Side-chain replacements in a helical minibinder directed at flavodoxin

The binder covered a surface of an Aerococcaceae flavodoxin made of loops, short helical stretches and part of a strand. This surface carried many acidic side chains, along with an exposed leucine, a valine and several tyrosines. All structures and binding outcomes described here came from computational prediction rather than measurement.

Target sequence: MAEALIIFASLTGNTEEMADIVANRLEEKGITTDVLEVSQAEAEDFLDYDACLIGSYTYGVDGILPDEMLDFYDDLVQLDLSGKVFGVFGSGDTYYEYFCAAVDHFEKAFLSIGAKPGGATCKINLNAEEEDIQKLYALADGIASHIEA

Starting binder sequence (94 residues): SMEDEFEELKEEFEELKKYGGLDPKKLKKIERALERVVKKFEELPKLKKELKENKDDEEKAKRIRHEIFIVRLEIRHAFKIIKELMEELEEEIQ

Backbone model:
């Protein structure tokens, strides 16, 4: 049975909603999915799953990770996730110069530790609209296809 | 006040640490979150000073007020994380 883990950080609720959307879609595809807020998770938890997903917000002018993601990121890049499939999504605000930079940071991290993308990363402005939900579905569907392959 | 709540959280954490045998990863996460709150409290007076210096520049003042709002939101979020982790550690004492 294929399993997925989504670890997320959410300040305003938008990224948490996205995590729920992705998890529900993965469940519809027959993939048991656990969803954890980052303070309740360890990066090493990914080692027990076939699919590893991160949802992260980006606020502020410098495009750095959320504070609660800093240590998690450092732990993540020490892992070996070869053979795993990854997905990254998150919310940002186009008001800031570095739109959804946390998504880019985590994509690079996953690639650096051997995981393969299941689909295109999802960068969403504020809350998810219908067009954004389709992007999240495409990510989930891509992950499901890679696990089945 | 947020400053008073922060002092209370620090005191509660020091009392909790007296119980030995607690999950060291959760302890470290709490300590790191407390450290980050200190840094955010150091940012607020700098932002408030910057706002006063730029209140005649409407666009810049709006940006600074938004940053103050985000920093305060980050502090409250950190308090939530700390409280949740401490509650989990208290359950482990049982």
């Amino acid at each position: 049975m294929a399993e997925a883990l989504i670890i997320f950080a959410s300040l305003t609720g938008n990224t948490e909603e996205m995590a729920d959307i992705v998890a529900n879609r993965l469940e519809e595809k027959g993939i048991t999915t656990d969803v954890l807020e980052v303070s309740q998770a360890e990066a090493e938890d990914f080692l027990d799953y076939d699919a590893c997903l991160i949802g992260s917000y980006t606020y502020g002018v410098d495009g750095i990770l959320p504070d609660e993601m800093l240590d998690f990121y450092d732990d993540l890049v020490q892992l070996d996730l070869s053979g795993k499939v990854f997905g990254v999504f998150g919310s940002g605000d186009t008001y800031y110069e570095y739109f959804c930079a946390a998504v880019d940071h985590f994509e690079k991290a996953f690639l650096s530790i051997g995981a393969k993308p299941g689909g295109a990363t999802c960068k969403i402005n504020l809350n998810a609209e219908e067009e954004d939900i389709q992007k999240l579905y495409a990510l989930a569907d891509g992950i499901a296809s890679h696990i089945e392959a | 006040s947020m400053e008073d709540e922060f002092e209370e959280l620090k005191e509660e954490f020091e009392e909790l640490k007296k119980y030995g045998g607690l999950d060291p990863k959760k302890l470290k996460k709490i300590e790191r979150a407390l450290e980050r709150v200190v840094k955010k409290f150091e940012e607020l007076p700098k932002l408030k000073k910057e706002l006063k210096e730029n209140k005649d520049d409407e666009e810049k003042a709006k940006r600074i007020r938004h940053e103050i709002f985000i920093v305060r939101l980050e502090i409250r979020h950190a308090f939530k994380i700390i409280k949740e982790l401490m509650e989990e550690l208290e359950e482990e004492i049982q």

The binder faced the target with its second and third helices. Each mutant was made from, and compared with, the best design up to that point, called the template. All replacements were in the binder.

1. L73F and H77Y were combined in helix 3. Both original residues lay against target L11, and H77 also hydrogen-bonded to target E68. The mutant was predicted to be deleterious and could not be placed reliably on the target. Larger rings may have crowded L11, although neither replacement was tested alone.

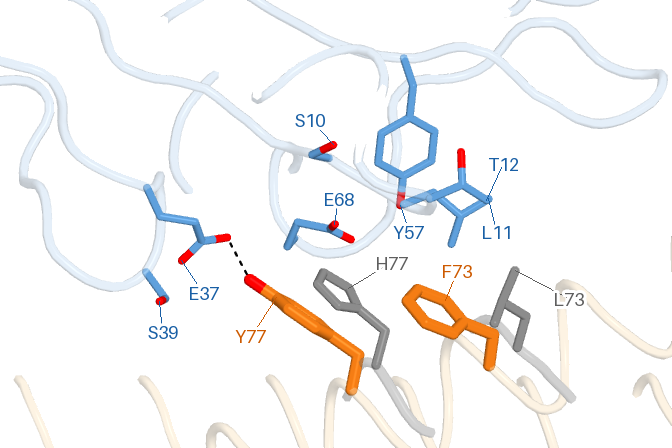
H77Y and L73F near target L11 and E68, with old side chains in gray, new ones in orange and target residues in blue. Here and below, any dashes link polar atoms that lie close in one sampled model; the text follows the consensus of the predictions, so the two can differ.

2. K29H altered a helix 2 lysine that formed a salt bridge with target E42 and hydrogen bonds to the target backbone at S39 and A41. It scored below the template, with no dependable binding geometry. Histidine, shorter and mostly uncharged, probably could not serve all these partners.

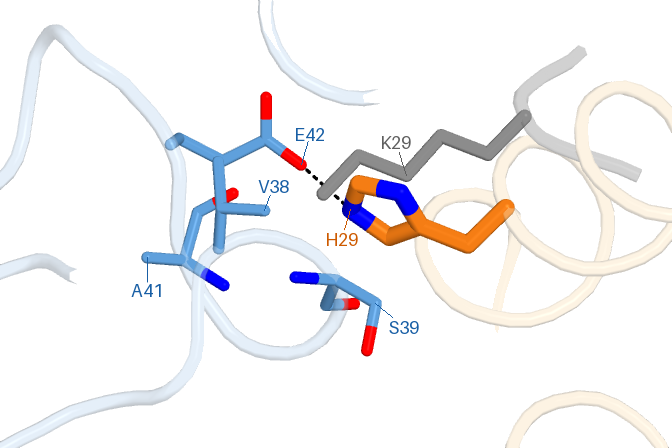
K29H with target S39, A41 and E42.

3. E67K reversed the charge of a helix 3 residue that had no persistent target contact. The replacement was predicted to be damaging, and the binder's position became uncertain. The contacts did not explain why, but added positive charge was evidently not favored everywhere on this acidic surface.

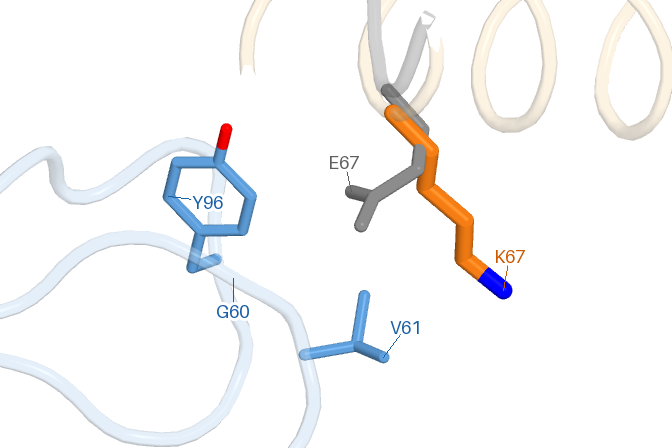
E67K with target G60, V61 and Y96.

4. E67D shortened the same glutamate, while I81Q replaced a helix 3 isoleucine resting on target S39 and E68. The pair was predicted to be advantageous and became the template. Q81 hydrogen-bonded to target E37 and E68 and stayed against S39, whereas binder D67 only grazed target Y96. In helix 2, K29 traded its backbone bond to target S39 for close contact with that residue, and R36 reached target E68. An amide plausibly suited the polar site better than a hydrocarbon, but the two contributions were not separated.

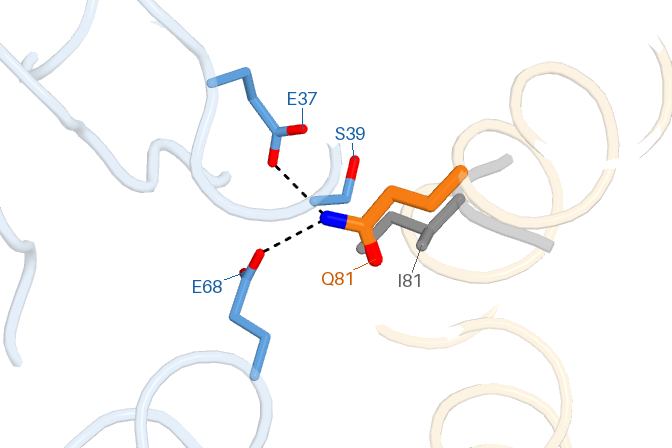
I81Q with target E37, S39 and E68.

5. A78Q enlarged a helix 3 alanine that made no lasting contact with the target. This mutant scored far below the template and yielded no trustworthy complex. Lack of room was one possibility, though no contact established it.

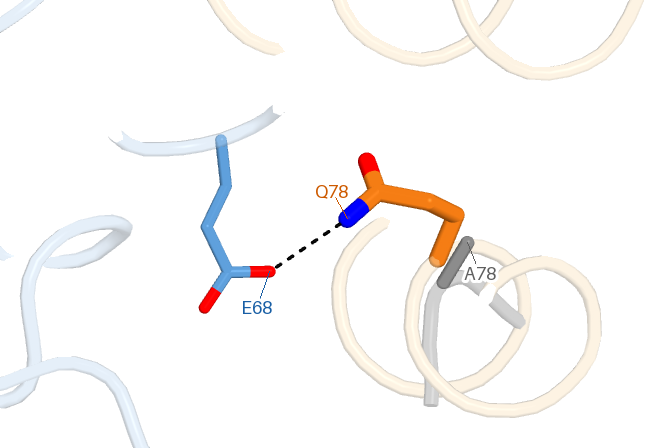
A78Q with target E68.

6. K40R exchanged one basic residue for another in helix 2, where the lysine formed a salt bridge with target D67. The exchange was predicted to be neutral and was not carried forward. Arginine made the same bridge, suggesting that either cation served in this template, and binder K29 recovered its backbone bond to target S39.

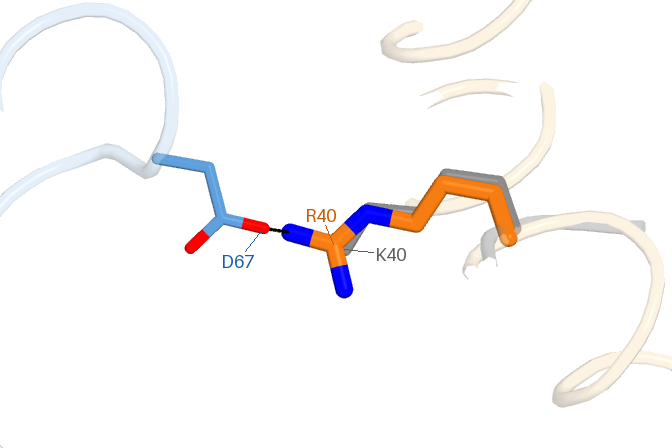
K40R with target D67.

7. R36M removed a helix 2 arginine lying against target D67 and E68. It was predicted to be strongly deleterious, and no convincing bound arrangement emerged. Methionine offered a long chain but no charge to complement the two carboxylates, which probably mattered.

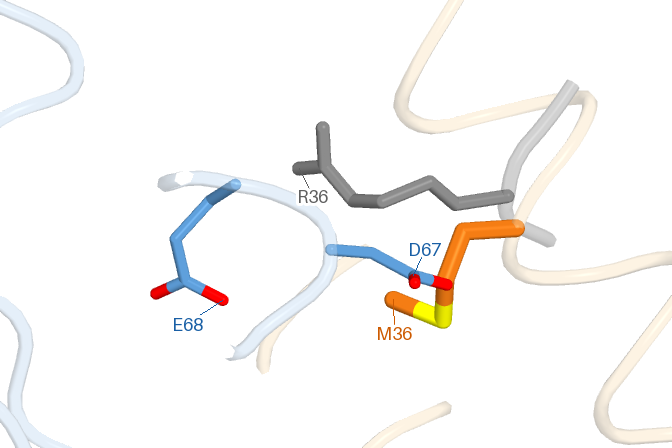
R36M with target D67 and E68.

8. H77Q replaced the histidine that touched target L11 and hydrogen-bonded to target E68. The mutant scored below the template. Glutamine retained the L11 contact but bonded to the backbone of target S10 instead of E68, and binder I70 moved against L11. Together with the earlier tyrosine mutant, this suggested that histidine had the size and geometry to engage both L11 and E68.

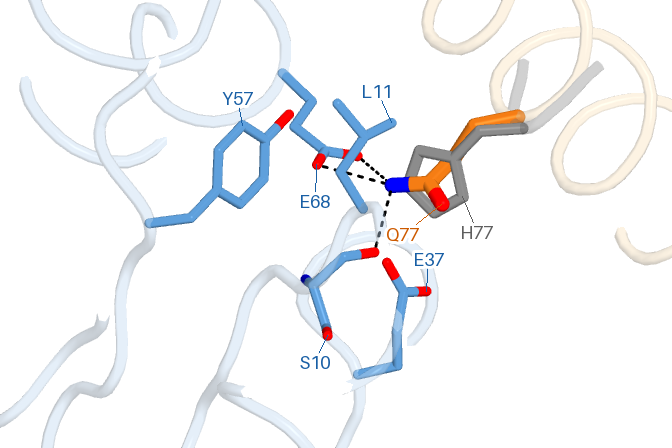
H77Q with target S10, L11 and E68.

9. E74I substituted isoleucine for a helix 3 glutamate that rested on target L11. It was predicted to be highly beneficial and was adopted as the template. I74 contacted the same leucine, so the likely gain came from covering a nonpolar side chain with hydrocarbon and removing a negative charge near an acidic target. Binder K40 now bridged to target D62, binder D67 met target V61, and K29 regained its backbone bond to target S39. Binder R32 lost close packing with target D71 but kept their salt bridge.

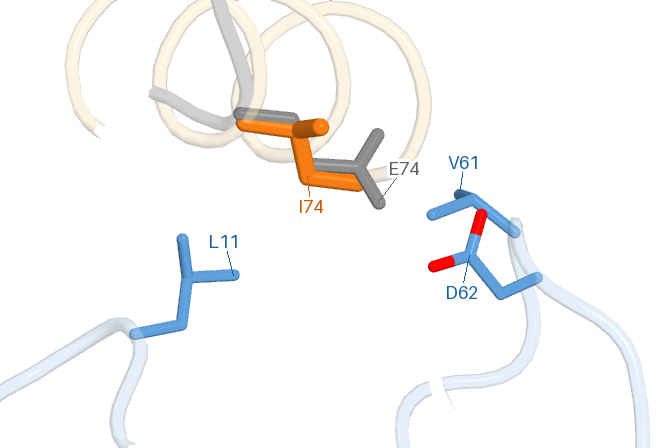
E74I with target L11, V61 and D62.

10. R36M was paired with E43Q in helix 2. The arginine had lain against target D67 and E68, and the glutamate had only brushed target V61. The combination was predicted to be damaging. M36 touched D67 but not E68, Q43 hydrogen-bonded to the V61 backbone, and binder R32 settled against target D71. The new bond apparently did not offset the missing arginine, although E43Q was not assessed alone.

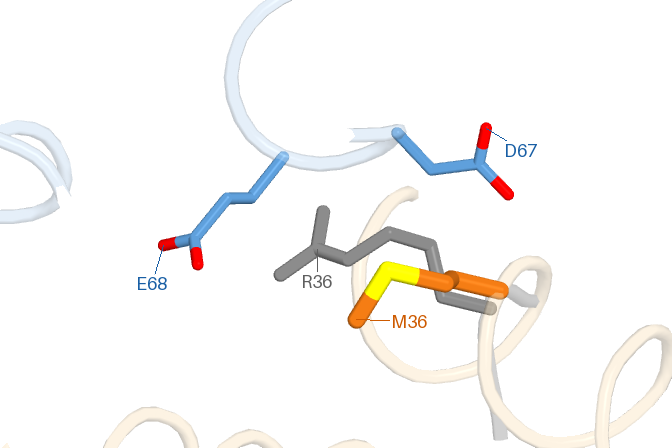
R36M with target D67 and E68.

11. E59K and I70E were introduced together in helix 3. E59 had no regular partner on the target, while I70 sat against target V61. The mutant scored far below the template, and its placement was unresolved. A carboxylate facing valine was a plausible liability, but this pair could not apportion the loss.

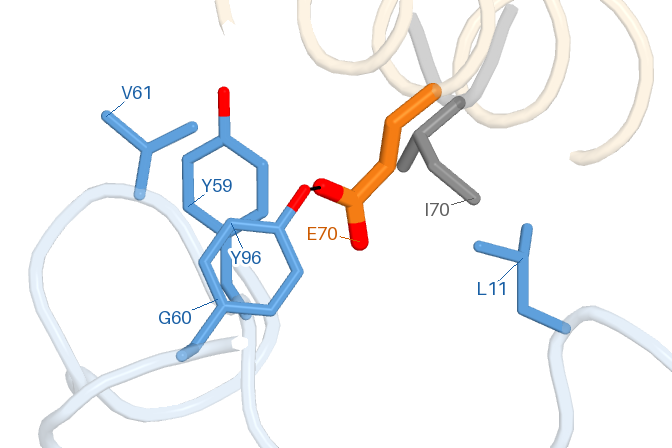
I70E with target Y59, V61 and Y96.

12. R36M was combined with K40R, altering the arginine beside target D67 and E68 and the lysine bridged to target D62. The result was predicted to be deleterious. M36 again kept only D67, and R40 bridged to D67 instead of D62. Binder I70 reached target Y59, but binder K39 lost its bridge to target D67, and R63 and H66 lost contacts with target Y95. Reduced charge and a rearranged salt-bridge network may both have contributed.

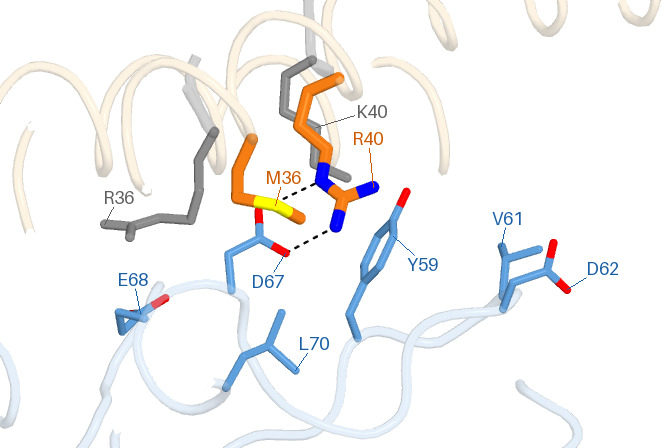
R36M and K40R with target D62, D67 and E68.

13. I70E was accompanied by E88Q, also in helix 3. I70 had covered target V61, and E88 had hydrogen-bonded to target Q40. This mutant scored below the template. Q88 preserved the bond, whereas E70 made only glancing contact with target Y59 and G60. Binder V71 left target V61, K40 lost target D62, and K29 lost its bond to target S39, while I74 and R32 gained packing with target Y59 and D71, respectively. Uncovering V61 seemed the likelier cause.

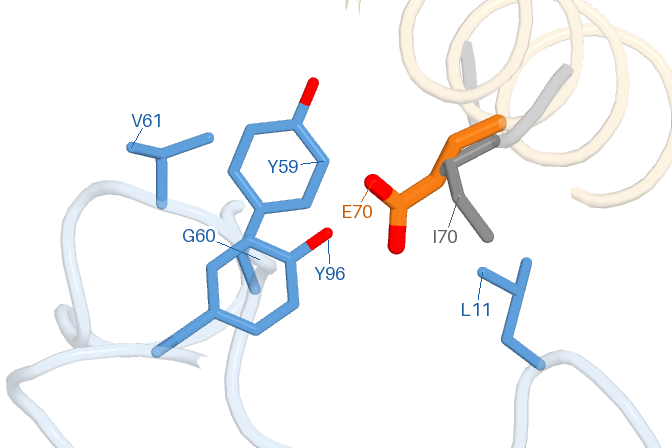
I70E with target Y59, G60 and V61.

14. K40R was made alone, in a template whose lysine now paired with target D62. It was predicted to be severely damaging. R40 bridged to both D62 and D67, but binder K39 lost D67 and binder V71 lost target V61. Binder R36 shifted from target E68 toward target L70 and D71. The bulkier arginine may have displaced its neighbors in this arrangement, having been tolerated in the earlier one. The contacts did not explain why the loss was smaller alongside R36M.

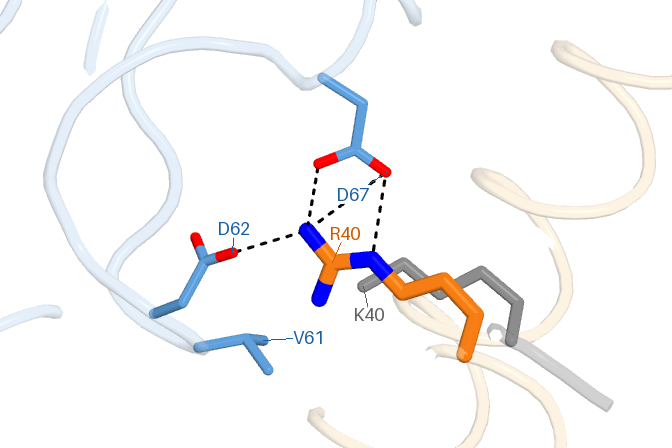
K40R with target V61, D62 and D67.

15. I70E by itself replaced the isoleucine against target V61. It scored far below the template, with no credible docking arrangement. The replacement was thus sufficient for a large predicted loss, probably because it put a negative charge against a nonpolar residue in an acidic loop. Why the loss was milder with E88Q remained unclear.

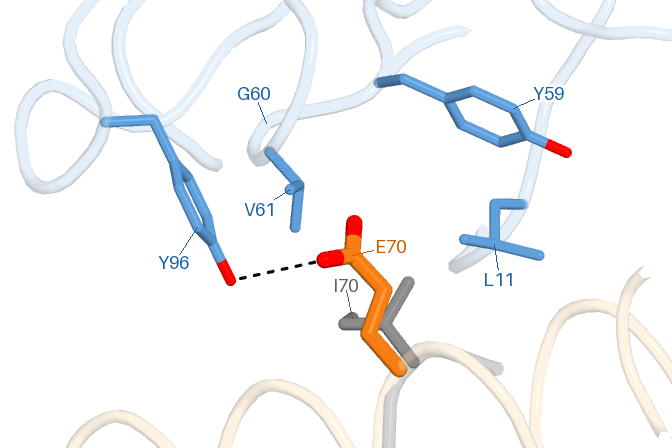
I70E with target L11, V61 and Y96.

The best design was the mutant from paragraph 9, carrying E67D, E74I and I81Q. It scored far above the starting binder, and its interface was predicted with confidence.

Final binder sequence: SMEDEFEELKEEFEELKKYGGLDPKKLKKIERALERVVKKFEELPKLKKELKENKDDEEKAKRIRHDIFIVRLIIRHAFKQIKELMEELEEEIQ

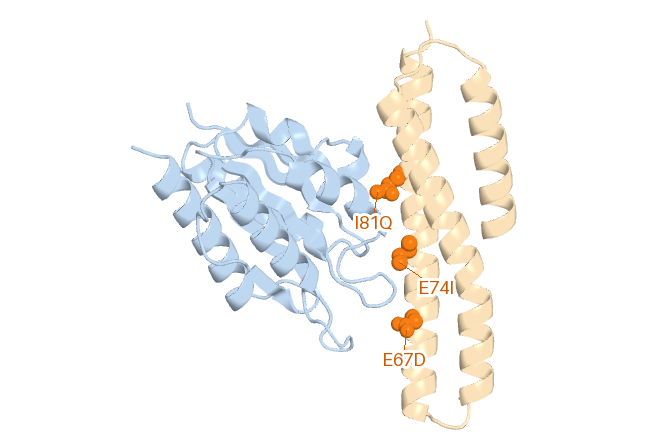
The final complex, with the target in pale blue, the binder in pale orange and side chains that differ from the start as orange spheres.

Overall, the predictions favored a basic helix 2 facing the target's carboxylates. Binder K29 paired with target E42 and the nearby backbone, R32 with D71, K39 with D67 and K40 with D62, while R36 lay against D67 and E68. On helix 3 they favored aliphatic side chains, with I70 and V71 over target V61, and L73 and I74 over target L11. Polar groups surrounded this patch: binder H77 and Q81 bonded to target E68, Q81 also to E37, and E88 to Q40, while binder R63, H66 and D67 engaged the Y95 and Y96 loop.

The predictions disfavored acidic residues at binder positions 70 and 74, loss of positive charge at 29 or 36, lysine at 67, glutamine at 77 or 78, and larger aromatics at 73 and 77 together. Once K40 paired with target D62, even arginine was a disfavored substitute.